# Redesigning a minibinder against enterobactin synthase component D

The target was enterobactin synthase component D from Salipiger mucosus.

Target sequence: MADFAGGRRAARRALGQFGLPEAPLPMGADRAPVWPEGLTGSITHACGLCLAVAGRTDTWRGLGIDLAADSPLEDALIPEIATLEDLAPLAPLSRGAAALRVFGAKEAAFKAQFPETGAMFGFEAMTADLQGGTMRMVADLGPGAGTLLPMRQWVGAGLVVSLCAWPR

Starting binder: MTEEELAKIIKELFESISNKIYSPEEAEEEYKKIEDDEFVIYLEDSEDGSEVEIYIGKGDEIRIRLSDGKIYVLPLGLKKKK

The two are predicted to dock like this:
Amino acid sequence: MADFAGGRRAARRALGQFGLPEAPLPMGADRAPVWPEGLTGSITHACGLCLAVAGRTDTWRGLGIDLAADSPLEDALIPEIATLEDLAPLAPLSRGAAALRVFGAKEAAFKAQFPETGAMFGFEAMTADLQGGTMRMVADLGPGAGTLLPMRQWVGAGLVVSLCAWPR
Amino acid sequence: MTEEELAKIIKELFESISNKIYSPEEAEEEYKKIEDDEFVIYLEDSEDGSEVEIYIGKGDEIRIRLSDGKIYVLPLGLKKKK
Repeated sequence: MADFAGGRRAARRALGQFGLPEAPLPMGADRAPVWPEGLTGSITHACGLCLAVAGRTDTWRGLGIDLAADSPLEDALIPEIATLEDLAPLAPLSRGAAALRVFGAKEAAFKAQFPETGAMFGFEAMTADLQGGTMRMVADLGPGAGTLLPMRQWVGAGLVVSLCAWPR
Repeated sequence: MTEEELAKIIKELFESISNKIYSPEEAEEEYKKIEDDEFVIYLEDSEDGSEVEIYIGKGDEIRIRLSDGKIYVLPLGLKKKK
């Protein structure tokens, strides 16, 4: 698929930036790319675009990125993704628009923590504070209950980009 | 998309209203700042493979590098709204 090829091309370019050959990244058993020793990163694609983030494991426990169209979520999906606590910092956005932003943030945070912890969990395990720039673990899974993961989000050009850069 | 169009998307995402453009030869000092950046983001058009590199360091400055070596820099920085 063009989207798969595009995202993996961006990841290969990231290898070159860190002085590594721009060789194809292998796919791991969980369908995630396998980064060379010393690097961590994440790939996302939507809207005909691919984003890749890369950084050194000396600095980052994990890096997660998510790209989505800035399109409100359908009402039926909102309770599966976001609680009132997740949405409150984003008032007065509509609930659908706020939930879309929460969705991207939770996706980015999940991707950031997974390479270190291997933990699988649903949206209910985390609570977003996008005004304050954090994602908090509620469940005692993965990073551990109470852990705050930094969260940055940008909105523009009809897109929402969410980045979780989890420092060492 | 062209690399300029990709750069425009990034400028809109970061709500930037100003920039400085450096030729590859003028960009040497800006490249030194990139060496201290903590991570890099790549944006690519999935259909034609056009891409730009986006460098975000410790400050609020961003640098967008094109394949010809040109760098768009937001030298005044976009002050983050609270």

All structures and binding effects described here were computed, and none was measured in an experiment.

## The binder's second strand and its neighbours

For L43I, the substitution in round 1, the model expected binding to fall. Leu43, on the binder's second strand, had rested against target Leu49 and Leu51, whereas isoleucine reached only Leu51. Although the two side chains are equally large, isoleucine branches next to the backbone, which may have kept it from spanning both leucines. The starting binder remained the working design.

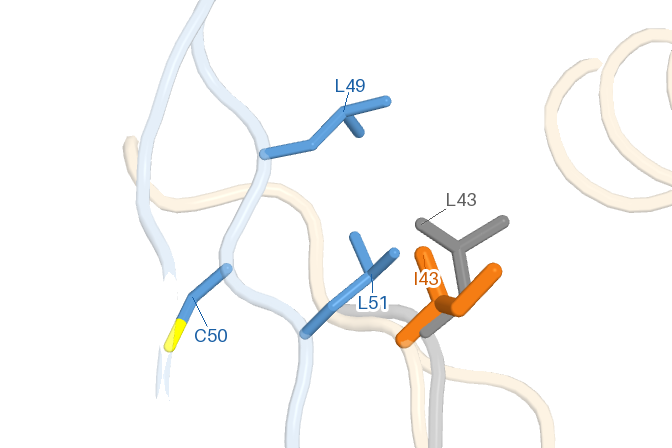
L43I beside target Leu49, Cys50 and Leu51, with the old side chain in gray, the new one in orange and target residues in blue. Here and below, any dashes link polar atoms that lie close in one sampled model; the text goes by what most predictions agree on, which may be fewer bonds.

In round 2, E44R+E51I probably impaired binding severely. Binder Glu44 had formed a salt bridge with target Arg9 and paired its backbone with target Cys50, while binder Glu51, on the third strand, had bridged to target Arg13. The variant could not be placed reliably, so its contacts were unknown. Removing both negative charges and bringing a positive one toward these arginines plausibly cost attraction and added repulsion. The pair was dropped.

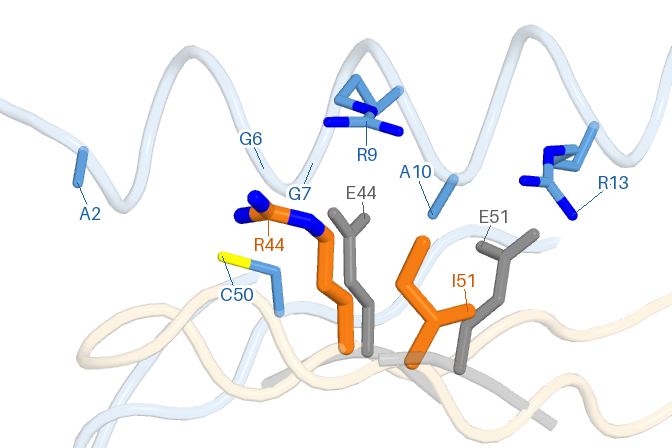
E44R+E51I near target Gly6, Arg9, Ala10, Arg13 and Cys50.

The prediction for round 3, F14V+S46L, was a large loss of affinity. Phe14, on the binder's first helix, had lain against target Trp154. Ser46, in the loop after the second strand, had hydrogen-bonded to target Asp3 and Gly48. Valine offers less surface than phenylalanine, and leucine lacks serine's hydroxyl, but without a trustworthy model of the complex the two effects could not be separated. Neither substitution was kept.

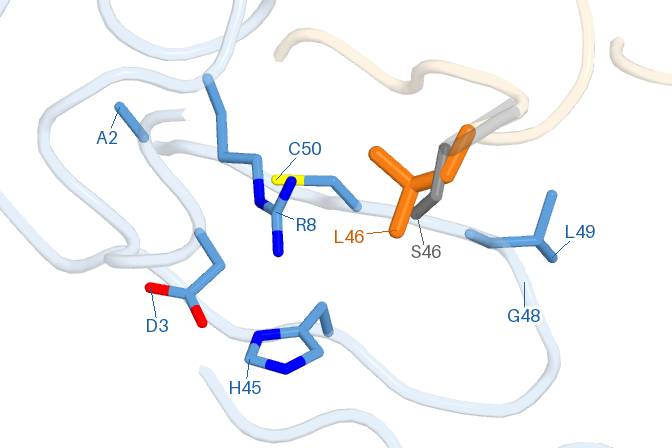
S46L among target Asp3, His45, Gly48, Leu49 and Cys50.

The round 4 binder, carrying D37A, was predicted to bind far more avidly than the working design. Asp37, in the loop before the second strand, had no stable partner on the target. Alanine only grazed target Phe18, while nearby binder Phe39 gained contact with target Leu63. Removing a charge beside this hydrophobic area may have helped the strand settle, though such modest contact changes did not fully explain the gain. D37A entered the working design.

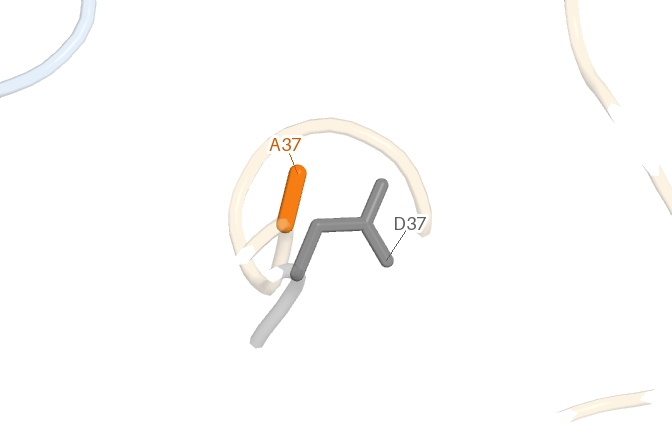
D37A, with no target residue near enough to be drawn.

Round 5 repeated L43I on this new background, and it left the predicted hold on the target much looser. Again the side chain kept target Leu51 and lost target Leu49. New contacts elsewhere, including those of binder Ile9 and Glu12 with target Ala157, did not compensate. The repetition suggested that shape mattered here as well as hydrophobicity, and Leu43 stayed.

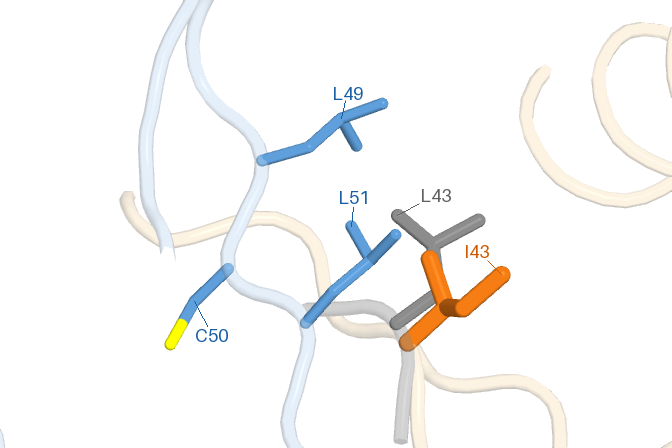
L43I next to target Leu49, Cys50 and Leu51.

## The first helix and the hydrophobic contacts

For L6M+F14H in round 6, the model expected binding to fall sharply. Both positions lay on the binder's first helix. Leu6 had brushed target Leu49, and methionine made no lasting contact. His14 only skimmed target Trp154, and binder Phe39 lost target Leu63. The smaller, more polar histidine ring was probably a poor partner for tryptophan, although L6M may have contributed. The working design was unchanged.

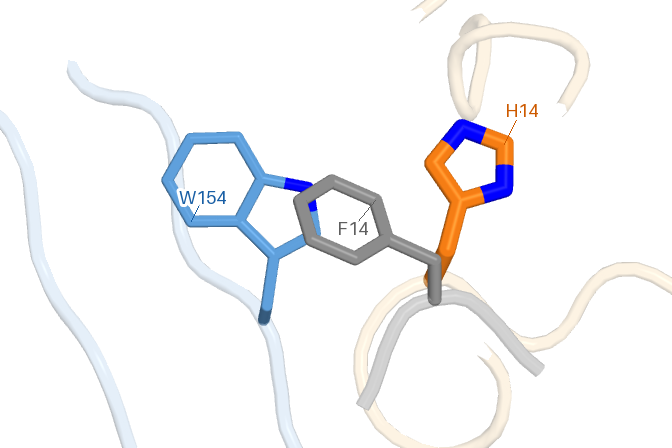
F14H beside target Trp154.

In round 7, V40N+E47D probably weakened binding greatly. Asn40 preserved the second strand's backbone pairing with target Ala54 but lost valine's contact with target Phe18. In the following loop, Asp47 gave up the glutamate's faint touch on target Gly48. Binder Glu38, Phe39 and Tyr42 also lost packing against target Trp60, Leu63 and Ala10, respectively. Asparagine is polar and favors strands less than valine does, which could explain this wider loosening, but it was not tested alone. Both substitutions were discarded.

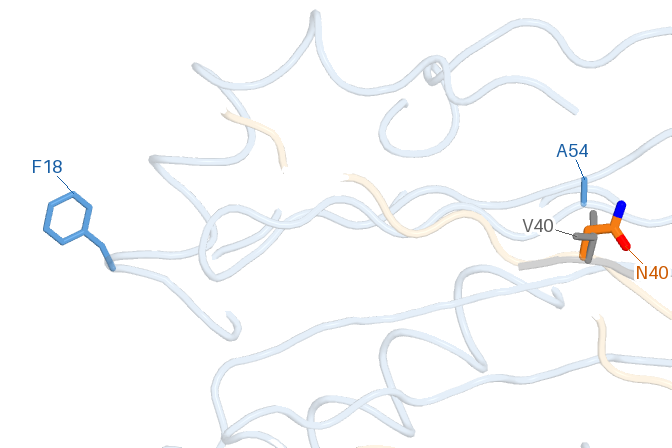
V40N next to target Phe18 and Ala54.

Round 8, L13M+F14W, was predicted to be affinity-reducing. Binder Leu13 had nestled among target Trp154, Val155, Gly156, Leu159 and Val161, and methionine retained all but Val155. Trp14 still met target Trp154, but its larger ring found no additional partner. Either the loss of leucine's branched shape or the added bulk could have been responsible, and the pair was set aside.

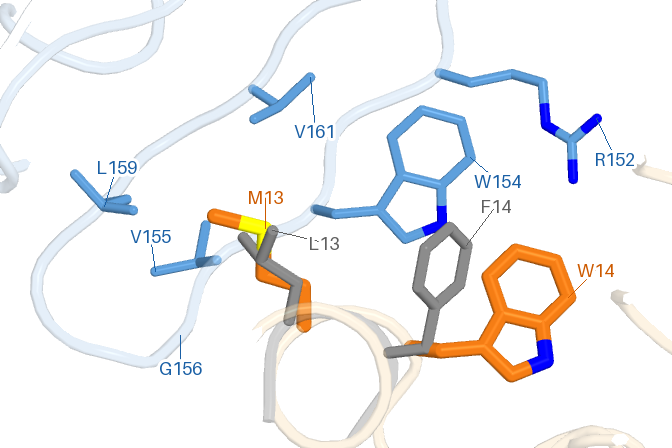
L13M+F14W against target Trp154, Val155, Gly156, Leu159 and Val161.

## The second helix, the loop and the tail

With I34L+S46K, the round 9 binder was expected to bind more avidly than the working design. On its second helix, Ile34 had been only marginally in contact with target Gln17, whereas Leu34 made a backbone hydrogen bond to it. Lys46 gave up serine's side-chain hydrogen bond to target Gly48, kept the backbone pairing there, and extended its contacts to target Leu49 and Cys50. Lysine's long hydrocarbon stem may have covered surface that serine could not reach. Binder Ile9 and Tyr42 also picked up target Ala157 and Ala52, respectively. Neither substitution could be credited alone, and both joined D37A in the working design.

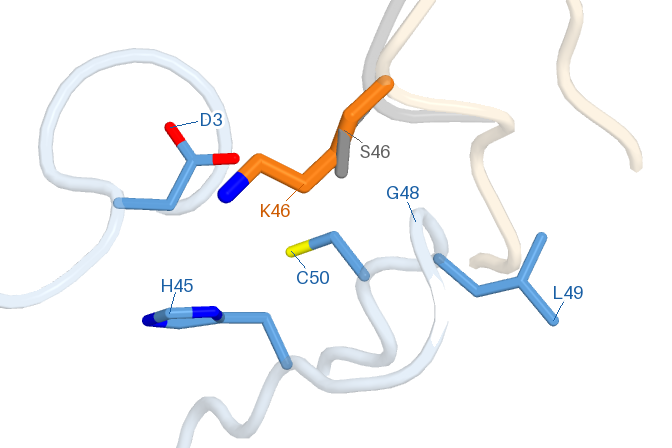
S46K near target Asp3, His45, Gly48, Leu49 and Cys50.

In round 10, K82R left the predicted hold about as it was. The binder's terminal lysine had no steady partner, and arginine just reached target Gln131. A salt bridge also appeared between binder Glu51 and target Arg9, without evident benefit. Exchanging positive residues on a loosely held tail would be expected to matter little, and K82R was not adopted.

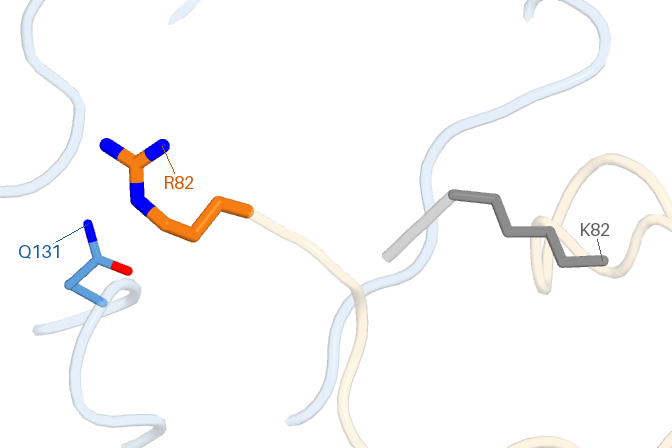
K82R near target Gln131, with the old binder laid onto the new pose.

## The middle of the strand and its flanks

For Y42F+K82R in round 11, the model expected binding to hold. Binder Tyr42 had sat against target Ala10, Arg13 and Ala52, hydrogen-bonding to the backbone of target Ala14. Phenylalanine lost that bond but lay against Ala14 instead, and kept the other contacts and the backbone pairing with Ala52. Arg82 merely brushed target Gly132. Since K82R alone had been neutral, the tyrosine hydroxyl appeared dispensable. The working design stayed the same.

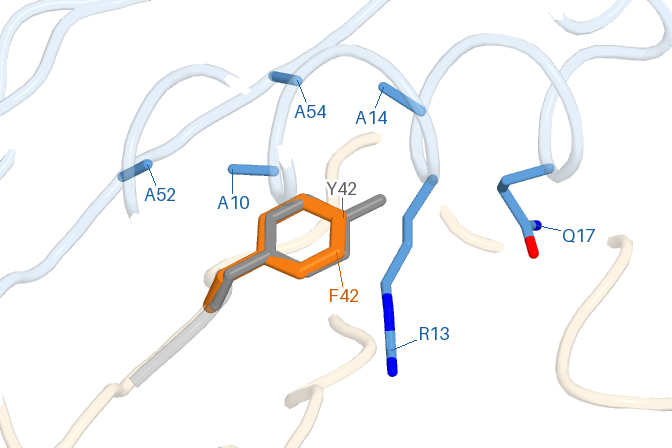
Y42F among target Ala10, Arg13, Ala14, Gln17, Ala52 and Ala54.

In round 12, F14V+Y42F probably impaired binding drastically. No dependable arrangement emerged to compare with the earlier contacts of binder Phe14 and Tyr42. Because Y42F had just been tolerated and F14V had also featured in round 3, suspicion fell on valine, perhaps too short to cover target Trp154. The pair was rejected.

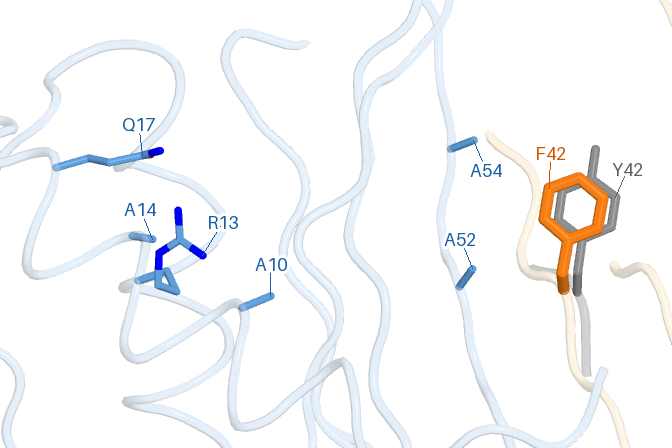
Y42F beside target Ala10, Arg13, Ala14 and Ala52.

The prediction for round 13, Y42F+I56F, was affinity-neutral. Phe42 behaved as in round 11. On the binder's third strand, Ile56 had grazed target Arg152, while Phe56 leaned on target Trp154. However, binder Glu51 lost its salt bridge to target Arg13, binder Arg65 approached that same positive residue, and binder Ile9 left target Ala157. Gains and losses may have cancelled, and neither substitution was retained.

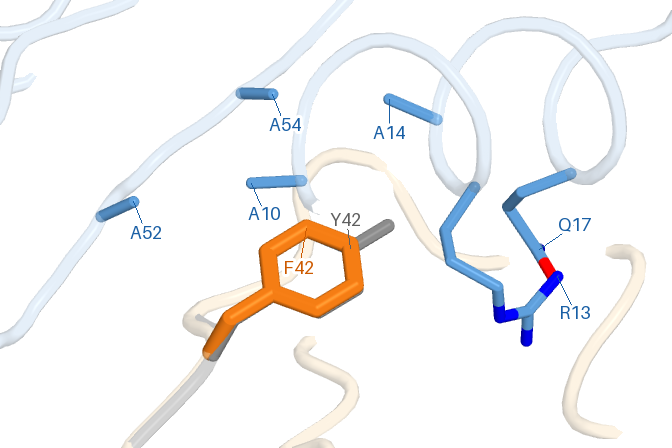
Y42F with target Ala10, Arg13, Ala14, Gln17 and Ala52 around it.

The round 14 binder, with E38D+I56F, was predicted to bind about as avidly as the working design. At the start of the second strand, Asp38 kept the glutamate's packing and backbone hydrogen bond with target Trp60, as suits a bond that does not depend on side-chain length. Phe56 again reached target Trp154 with no net gain. The pair was not carried forward.

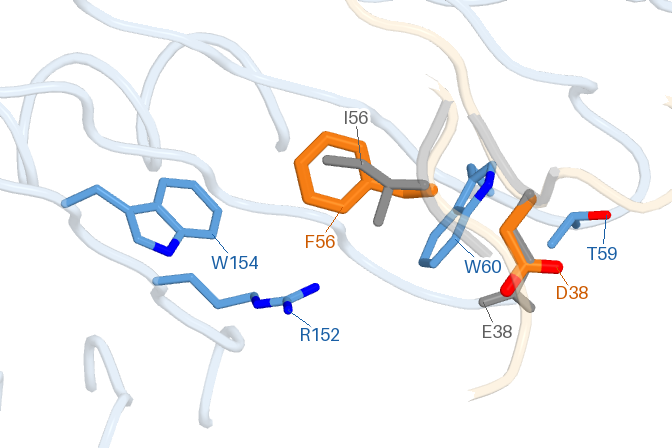
E38D+I56F near target Thr59, Trp60, Arg152 and Trp154.

In round 15, F14M+D45W left the predicted hold essentially unchanged. Binder Met14 maintained the contact with target Trp154, suggesting that a long, flexible nonpolar chain could stand in for the ring. At the end of the second strand, Trp45 settled against target Gly48 and Leu49, which aspartate had scarcely reached, while binder Ile9 lost target Ala157. One substitution could have masked the other, and neither was kept.

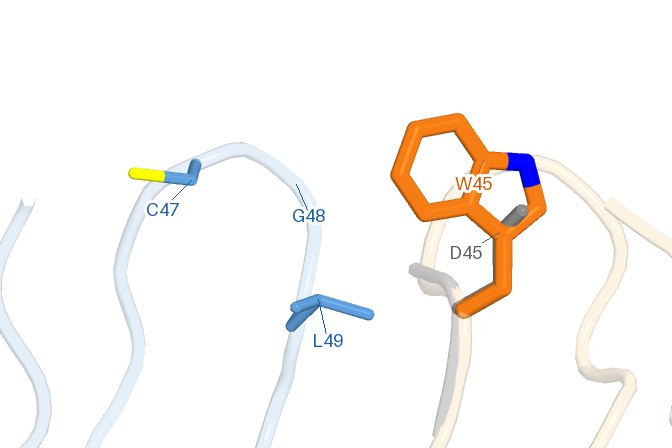
D45W beside target Cys47, Gly48 and Leu49.

## The whole interface

The best design carried I34L+D37A+S46K. It was predicted to bind far better than the starting binder, with a confidently modelled interface.

Final binder: MTEEELAKIIKELFESISNKIYSPEEAEEEYKKLEDAEFVIYLEDKEDGSEVEIYIGKGDEIRIRLSDGKIYVLPLGLKKKK

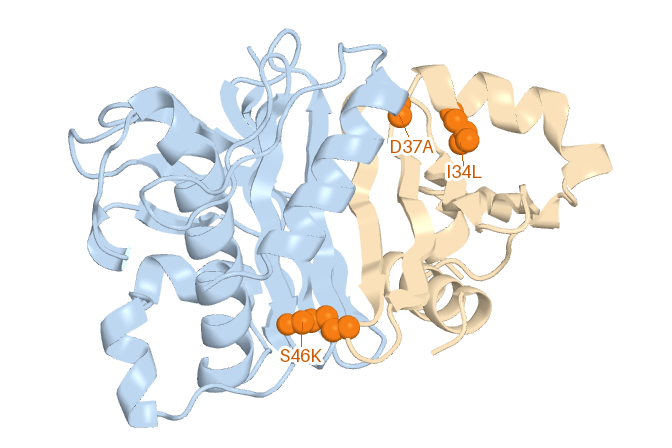
The final complex, with the target in pale blue, the binder in pale orange and the side chains that differ from the start as orange spheres.

The predictions favored a binder strand paired with the target's backbone at Cys50, Ala52 and Ala54, with hydrophobic side chains along it. Binder Phe39 and Ile41 lay around target Val53, Val40 met target Phe18, and either tyrosine or phenylalanine served at binder position 42. Position 43 preferred leucine, which spanned target Leu49 and Leu51, over isoleucine. On the first helix, the models favored Leu13 in the patch around target Trp154 and Val161, with phenylalanine, or possibly methionine, at position 14.

Around this core, the favored binder presented Glu44 to target Arg9, and Glu51 and Glu53 to target Arg13. It had alanine rather than aspartate at position 37, and Leu34 together with Lys46. Extra bulk at binder positions 45, 56 and 82 brought no evident predicted gain. Although the evidence came from paired substitutions, the predictions argued against valine or histidine at position 14, asparagine at position 40, and replacing the acids that faced the target's arginines with basic or nonpolar residues.